Target: phosphocarrier protein HPr from Paenibacillus.

Target sequence: MQKTFKITSEDGIHARPATALVNTANKFKSEVFAESGGRKVTMKSILGVLSFGLEPGDTITFLASGEDEAEVMAALEDIMVKEGLGDLHE

Starting minibinder sequence: SAAEELLSVAKELAKLDPKRFRAQANLAEYLVEAFAAIAAGKGDVGAKRIESALVLDYMESSFTREFPSASPEEQRLIRESLRLVREIKNQ

Computed backbone of the complex, before any changes:
Amino acid sequence: MQKTFKITSEDGIHARPATALVNTANKFKSEVFAESGGRKVTMKSILGVLSFGLEPGDTITFLASGEDEAEVMAALEDIMVKEGLGDLHE
Amino acid sequence: SAAEELLSVAKELAKLDPKRFRAQANLAEYLVEAFAAIAAGKGDVGAKRIESALVLDYMESSFTREFPSASPEEQRLIRESLRLVREIKNQ
Repeated sequence: MQKTFKITSEDGIHARPATALVNTANKFKSEVFAESGGRKVTMKSILGVLSFGLEPGDTITFLASGEDEAEVMAALEDIMVKEGLGDLHE
Repeated sequence: SAAEELLSVAKELAKLDPKRFRAQANLAEYLVEAFAAIAAGKGDVGAKRIESALVLDYMESSFTREFPSASPEEQRLIRESLRLVREIKNQ
């Protein structure tokens, strides 16, 4: 299962919202990855997420695979929207 | 603190060239917050120490890689950033 978001935050995904995303991903059993600019990193580690250096207009794709993949994806989407980080991209 | 100074310098770099240096500013911000949490005994301190060490190694490698092609002003800031990264690693 995957969803792509277009970054709208002027600060991209900085330390605090990145920590929220990583902590949330770690609550679920599914494997969770993020992909942007041809790089794929685990969402369960802060280093990978912060190393993207995302700017407004960039995209990030979340990839979840496992028994609770729908639940973790919904939780990540909720953070993206509530923190104003980005919008679902088609 | 050295982490707060590193954040300040990394933010200057990110203003000059966000495509190249925004990640460094984000990682420095994480270090400031992680070290504050470690000092307060909040959360998984052991995991924060391990992750912070990996962040510092990544920042050092990335700054070193970016240095030869950076402008003179960026090179000055990268030198200061590398000094601070190494100072933190020795604490």

Every structure and effect reported here came from computational prediction, not measurement.

## Trial 1

Mutating binder Glu29 to Tyr and Glu51 to Tyr was predicted to be severely damaging. Glu29 had hydrogen-bonded to the backbone of target Ala15, and Glu51 to target Ser45 and the backbone of Ile46 and Leu47. The mutant could not be placed reliably on the target, so neither mutation could be singled out. The starting design remained the running best.

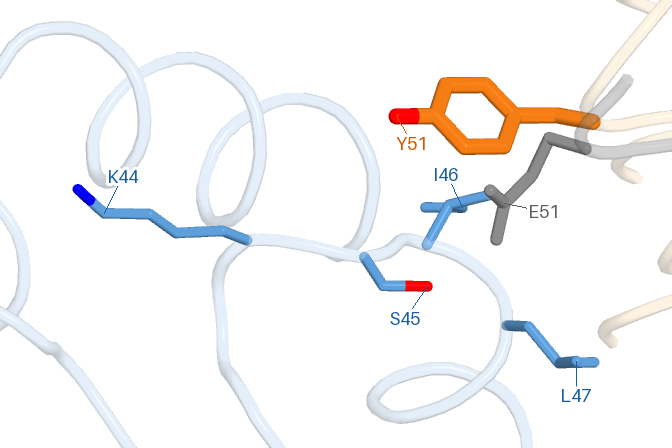
Binder Glu51 to Tyr beside target Ser45, Ile46 and Leu47, with the old side chain gray, the new one orange and target residues blue. Only one of the repeated predictions is pictured each time, with dashes for its possible hydrogen bonds; the discussion ignores those that don't recur across predictions.

## Trial 2

With binder Arg22 to Ala and Glu33 to Asp, the modelled interaction got much weaker. Arg22 had hydrogen-bonded to the target backbone at Glu10 and Leu54, while Glu33 formed a salt bridge with target Arg16. Shorter side chains may have lacked the reach, but no dependable complex emerged to show this.

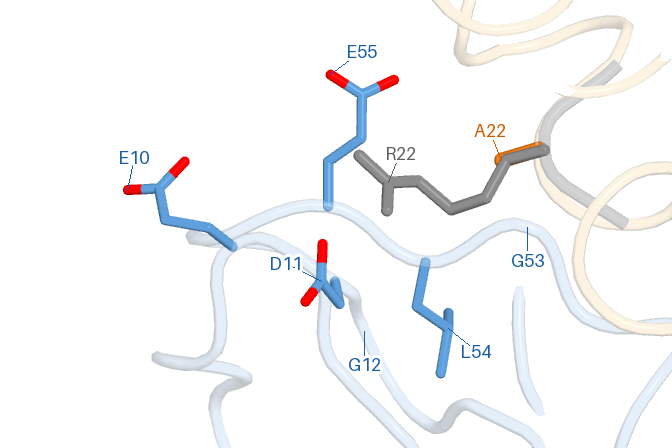
Binder Arg22 to Ala near target Glu10, Gly53, Leu54 and Glu55.

## Trial 3

Binder Asn26 to Trp with Glu33 to Leu was predicted to be tolerated, but was not kept. Asn26 had touched target His14 and Leu50; the larger ring covered Gly12, Ile13, His14, Gly53 and Leu54. Leu33 touched target Arg16 without a salt bridge, and binder Lys19 lost its hydrogen bond to target Glu55. Gains and losses may have cancelled.

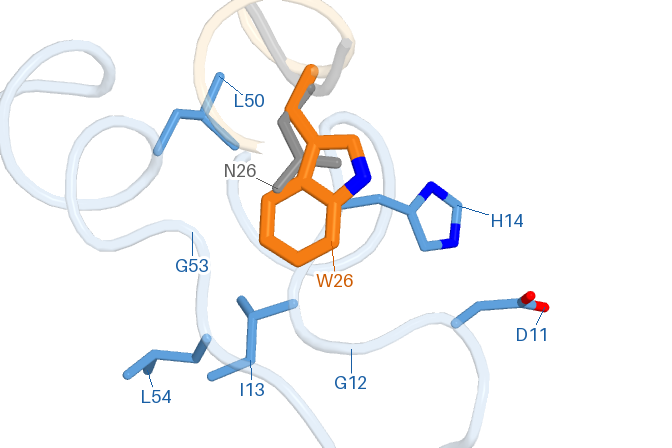
Binder Asn26 to Trp near target Gly12, Ile13, His14, Gly53 and Leu54.

## Trial 4

On its own, binder Asn26 to Tyr was predicted to strengthen binding and gave a new running best. Tyrosine kept the contacts with target His14 and Leu50, added Ile13 and Gly53, and hydrogen-bonded to the backbone of Asp11 and Leu54. A ring tipped with a hydroxyl appeared well suited to bridging these two loops. Binder Glu29 also gained a hydrogen bond to target His14, while binder Arg22 lost its bond to target Glu10.

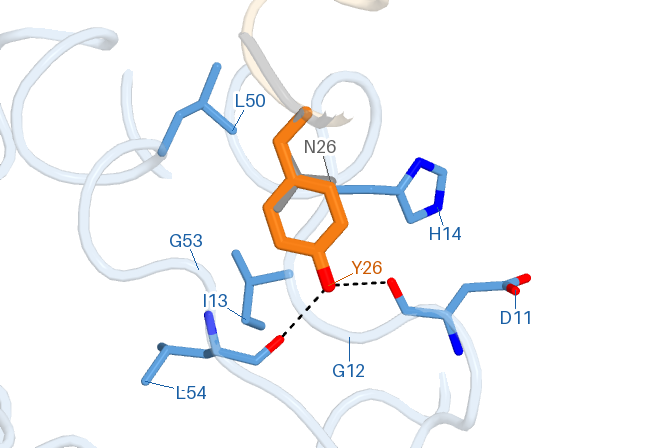
Binder Asn26 to Tyr near target Asp11, Ile13, His14 and Leu54.

## Trial 5

Binder Lys19 to Arg and Leu27 to Met were together predicted to be advantageous, and both were carried forward. Leu27 had touched only target Leu50 in the running best, whereas flexible Met27 lay against Leu47, Leu50 and Ser51; binder Tyr26 lost its Leu50 contact. Lys19 had grazed target Glu55, and Arg19 found no consistent partner. Broader coverage of the target helix was the likelier cause, though neither mutation was tested alone.

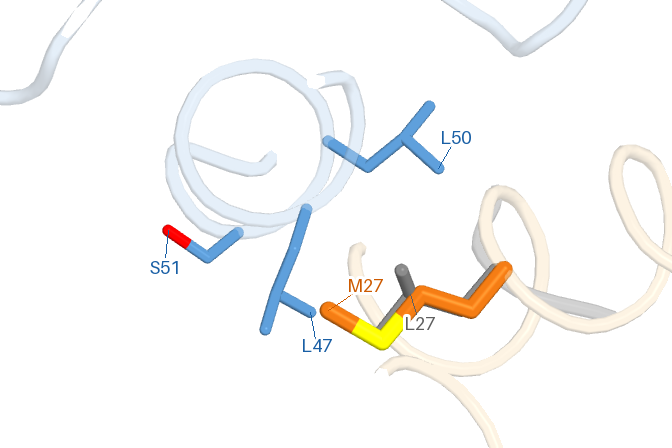
Binder Leu27 to Met beside target Leu47, Leu50 and Ser51.

## Trial 6

Binder Glu33 to Ala with Glu51 to Asp left the modelled interaction about the same, and neither was kept. Ala33 gave up the salt bridge to target Arg16. Asp51 still touched target Ile46 but no longer hydrogen-bonded to Ser45. Both polar contacts seemed dispensable, although a bond gained between binder Arg22 and the backbone of target Leu54 may have compensated.

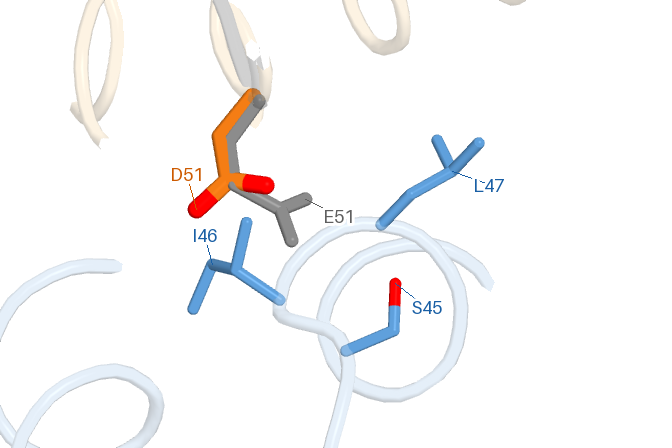
Binder Glu51 to Asp beside target Ser45, Ile46 and Leu47.

## Trial 7

Reverting binder Tyr26 to Asn and Met27 to Leu was predicted to weaken binding. Position 26 lost its bonds to the target backbone at Asp11 and Leu54, and position 27 lost target Ser51. Binder Glu29 also stopped hydrogen-bonding to target His14 and Ala15, suggesting that the replaced pair had supported neighbouring contacts.

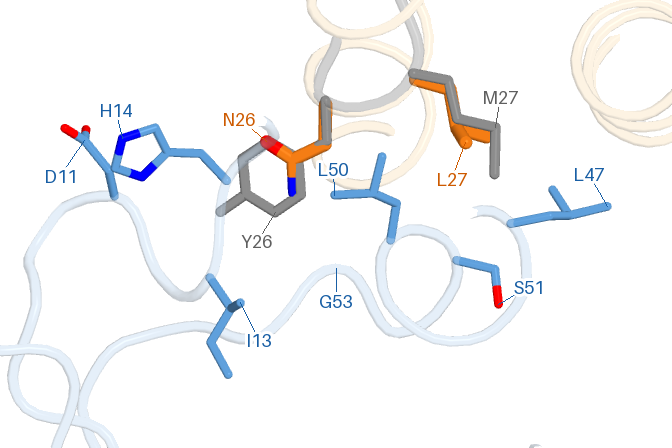
Binder Tyr26 to Asn and Met27 to Leu near target Asp11, His14, Leu50 and Ser51.

## Trial 8

The single binder mutation Glu33 to Arg was predicted to be damaging. Contact with target Arg16 persisted, but the salt bridge gave way to two adjacent positive charges. Since neutral residues had been tolerated here, repulsion was a likelier explanation than the missing bridge.

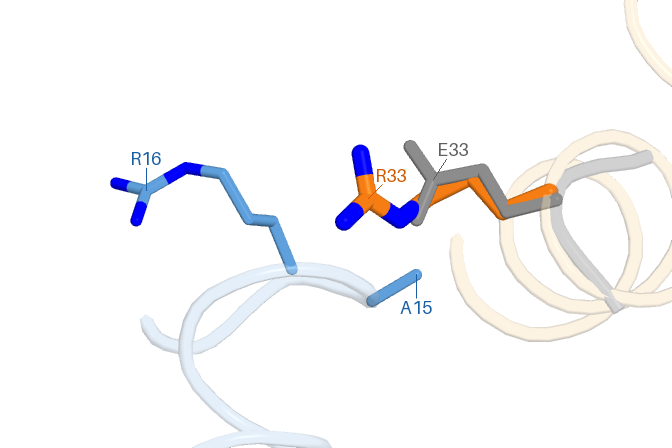
Binder Glu33 to Arg beside target Ala15 and Arg16.

## Trial 9

After binder Glu51 to Tyr and Tyr58 to Met, the modelled interaction got far weaker. Glu51 had hydrogen-bonded to target Ser45, and Tyr58 had rested on target Leu47 and Ser51. As in the earlier trial containing Tyr51, no reliable arrangement emerged, casting suspicion on that bulky ring without isolating it.

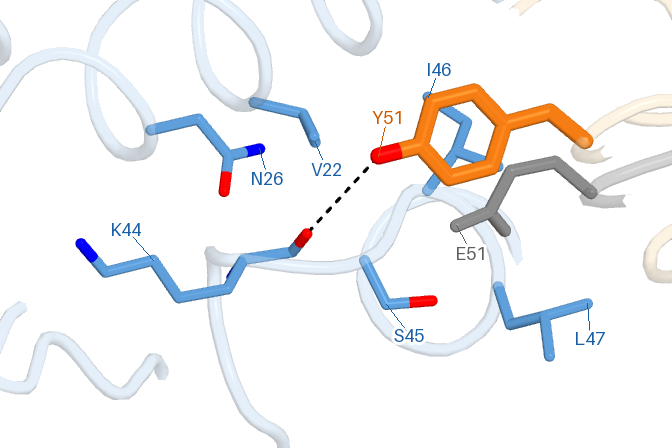
Binder Glu51 to Tyr near target Lys44, Ser45, Ile46 and Leu47.

## Trial 10

Pairing binder Ala23 to Ser with Glu51 to Leu was predicted to weaken binding sharply. Ser23 retained contact with target Ser51. Leu51 touched target Ile46, but its nonpolar side chain could not hydrogen-bond to Ser45. Binder Tyr26 also lost its bond to target Leu54. Either mutation could have been responsible.

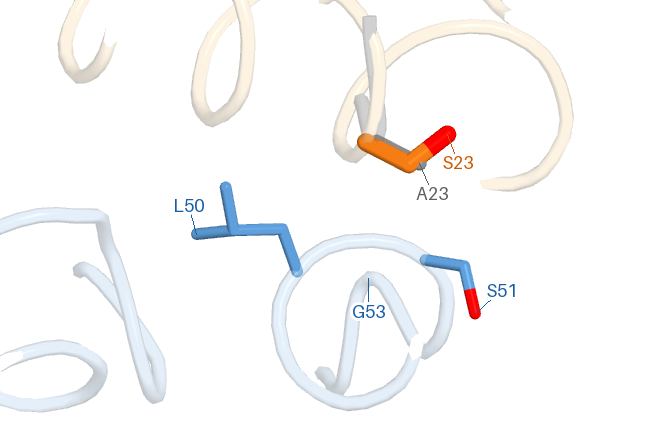
Binder Ala23 to Ser beside target Leu50, Ser51 and Gly53.

## Trial 11

Binder Glu5 to Arg plus Ala23 to Ile was predicted to be highly damaging. Position 5 had no regular target contact before or after. Ile23 reached target Gly53 as well as Ser51, but binder Arg22 lost Gly53, and binder Tyr26 lost target Ile13 and its bond to Leu54. The branched side chain may have crowded its neighbours.

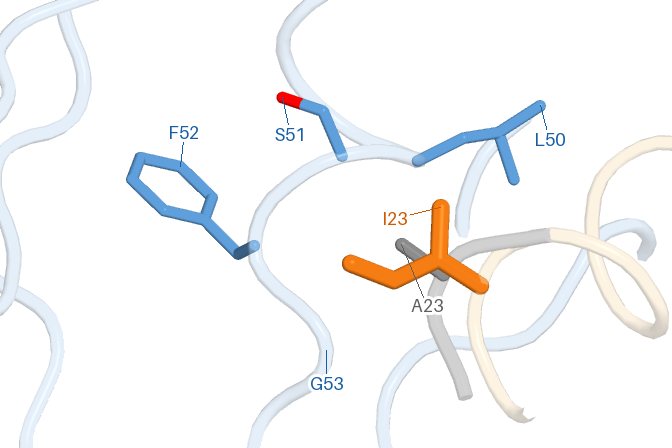
Binder Ala23 to Ile beside target Ser51, Phe52 and Gly53.

## Trial 12

Binder Ala3 to Gln and Glu66 to Asp were predicted to be tolerated, leaving the running best unchanged. Neither position engaged the target consistently in either form, which fitted the neutral result.

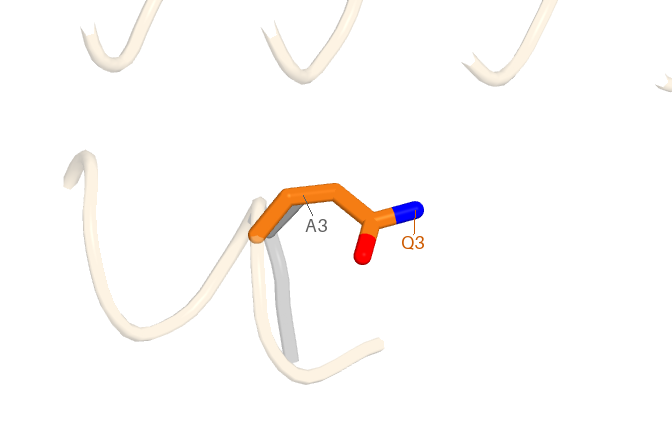
Binder Ala3 to Gln, with no target residue close enough to show.

## Trial 13

Changing binder Ala23 to Phe and Glu51 to Lys made the modelled interaction much weaker. Phe23 still met target Ser51 and Lys51 met target Ile46, but the Ser45 hydrogen bond disappeared. Binder Arg22 and Glu29 lost packing against target Glu55 and His14, respectively. As with the other replacements of Ala23, binder Tyr26 lost its bond to target Leu54, hinting at a tight fit, though the charge reversal may also have mattered.

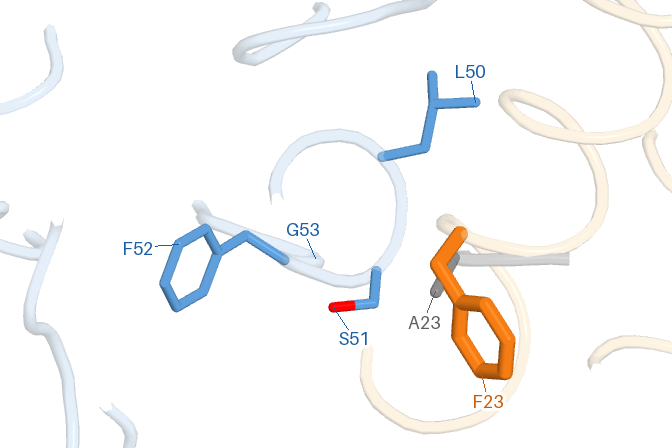
Binder Ala23 to Phe beside target Ser51, Phe52 and Gly53.

## Trial 14

Binder Arg22 to His alone was predicted to weaken binding greatly. Arginine had lain against target Gly53 and Glu55, whereas histidine touched only Glu55. This acidic loop probably favoured a long, positive side chain over a shorter, mostly neutral ring.

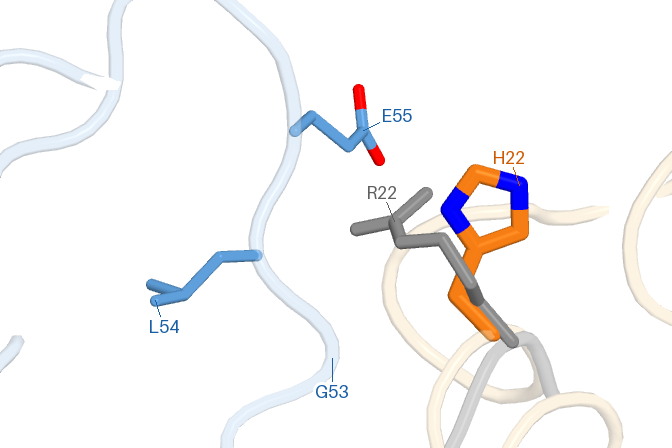
Binder Arg22 to His beside target Gly53, Leu54 and Glu55.

## Trial 15

With binder Glu33 to Leu and Val55 to Ile, the modelled interaction got stronger, and both mutations joined the running best. Leu33 stayed against target Arg16 without the salt bridge, and Ile55, like valine, touched target Leu47. No new partner explained the gain; closer hydrophobic packing was plausible, but neither mutation was isolated.

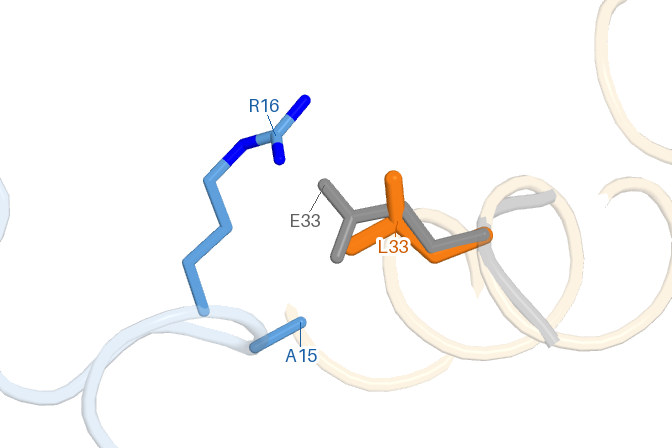
Binder Glu33 to Leu beside target Ala15 and Arg16.

## Trial 16

Combining binder Arg22 to His with Tyr26 to Val was predicted to be strongly damaging. Val26 retained only target His14. His22 took over the hydrogen bonds to the target backbone at Asp11 and Leu54, but lacked the salt bridge that Arg22 had by then formed with Glu55. Binder Arg19 also lost target Glu55, and binder Met27 lost target Leu47. The backbone bonds apparently could not replace the lost packing and charge pairing.

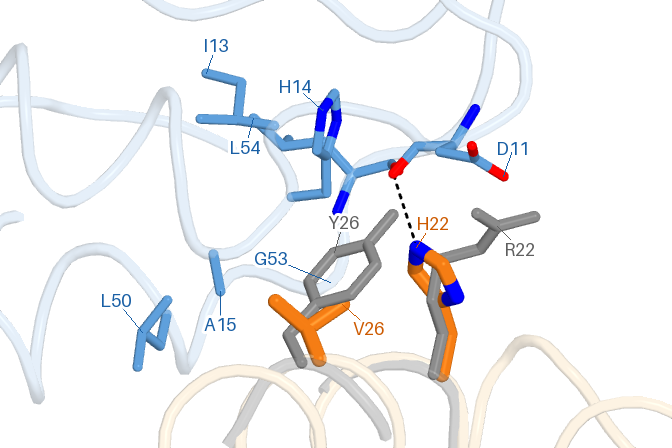
Binder Tyr26 to Val and Arg22 to His near target Asp11, His14, Gly53 and Leu54.

## Final design and target preferences

The overall best design came from trial 15 and was predicted to bind far more strongly than the start. It carried Lys19 to Arg, Asn26 to Tyr, Leu27 to Met, Glu33 to Leu and Val55 to Ile.

Final sequence: SAAEELLSVAKELAKLDPRRFRAQAYMAEYLVLAFAAIAAGKGDVGAKRIESALILDYMESSFTREFPSASPEEQRLIRESLRLVREIKNQ

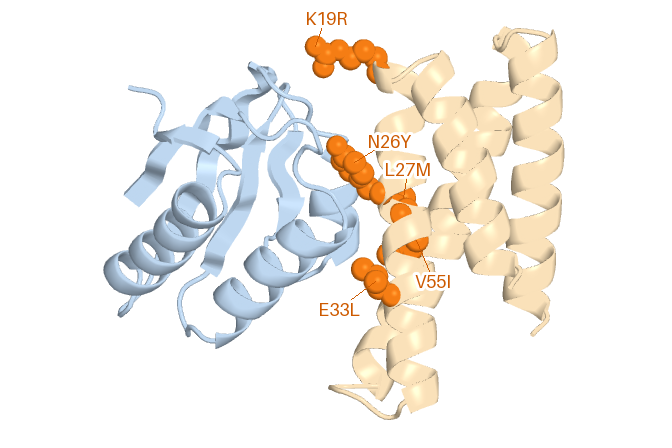
The final complex, with the target pale blue, the binder pale orange and side chains differing from the start as orange spheres.

The predictions favoured a binder whose second helix bridged the target's Asp11 and Leu54 loops with Tyr26 and offered long, positive Arg22 to target Glu55. In the final model, binder Arg19 also paired with target Glu55 and Asp58, and binder Glu29 hydrogen-bonded to target His14 and Ala15. Hydrophobic and aromatic binder residues Met27, Tyr30, Ile55 and Tyr58 covered the target helix from Ile46 to Ser51.

They also favoured small Ala23 and an acidic residue at binder position 51, although that evidence came from paired mutations. Binder position 33 needed no salt bridge. The changes they disfavoured were a positive charge facing target Arg16, shorter replacements for binder Arg22 or Tyr26, larger residues at position 23, and aromatic, nonpolar or positive side chains at position 51.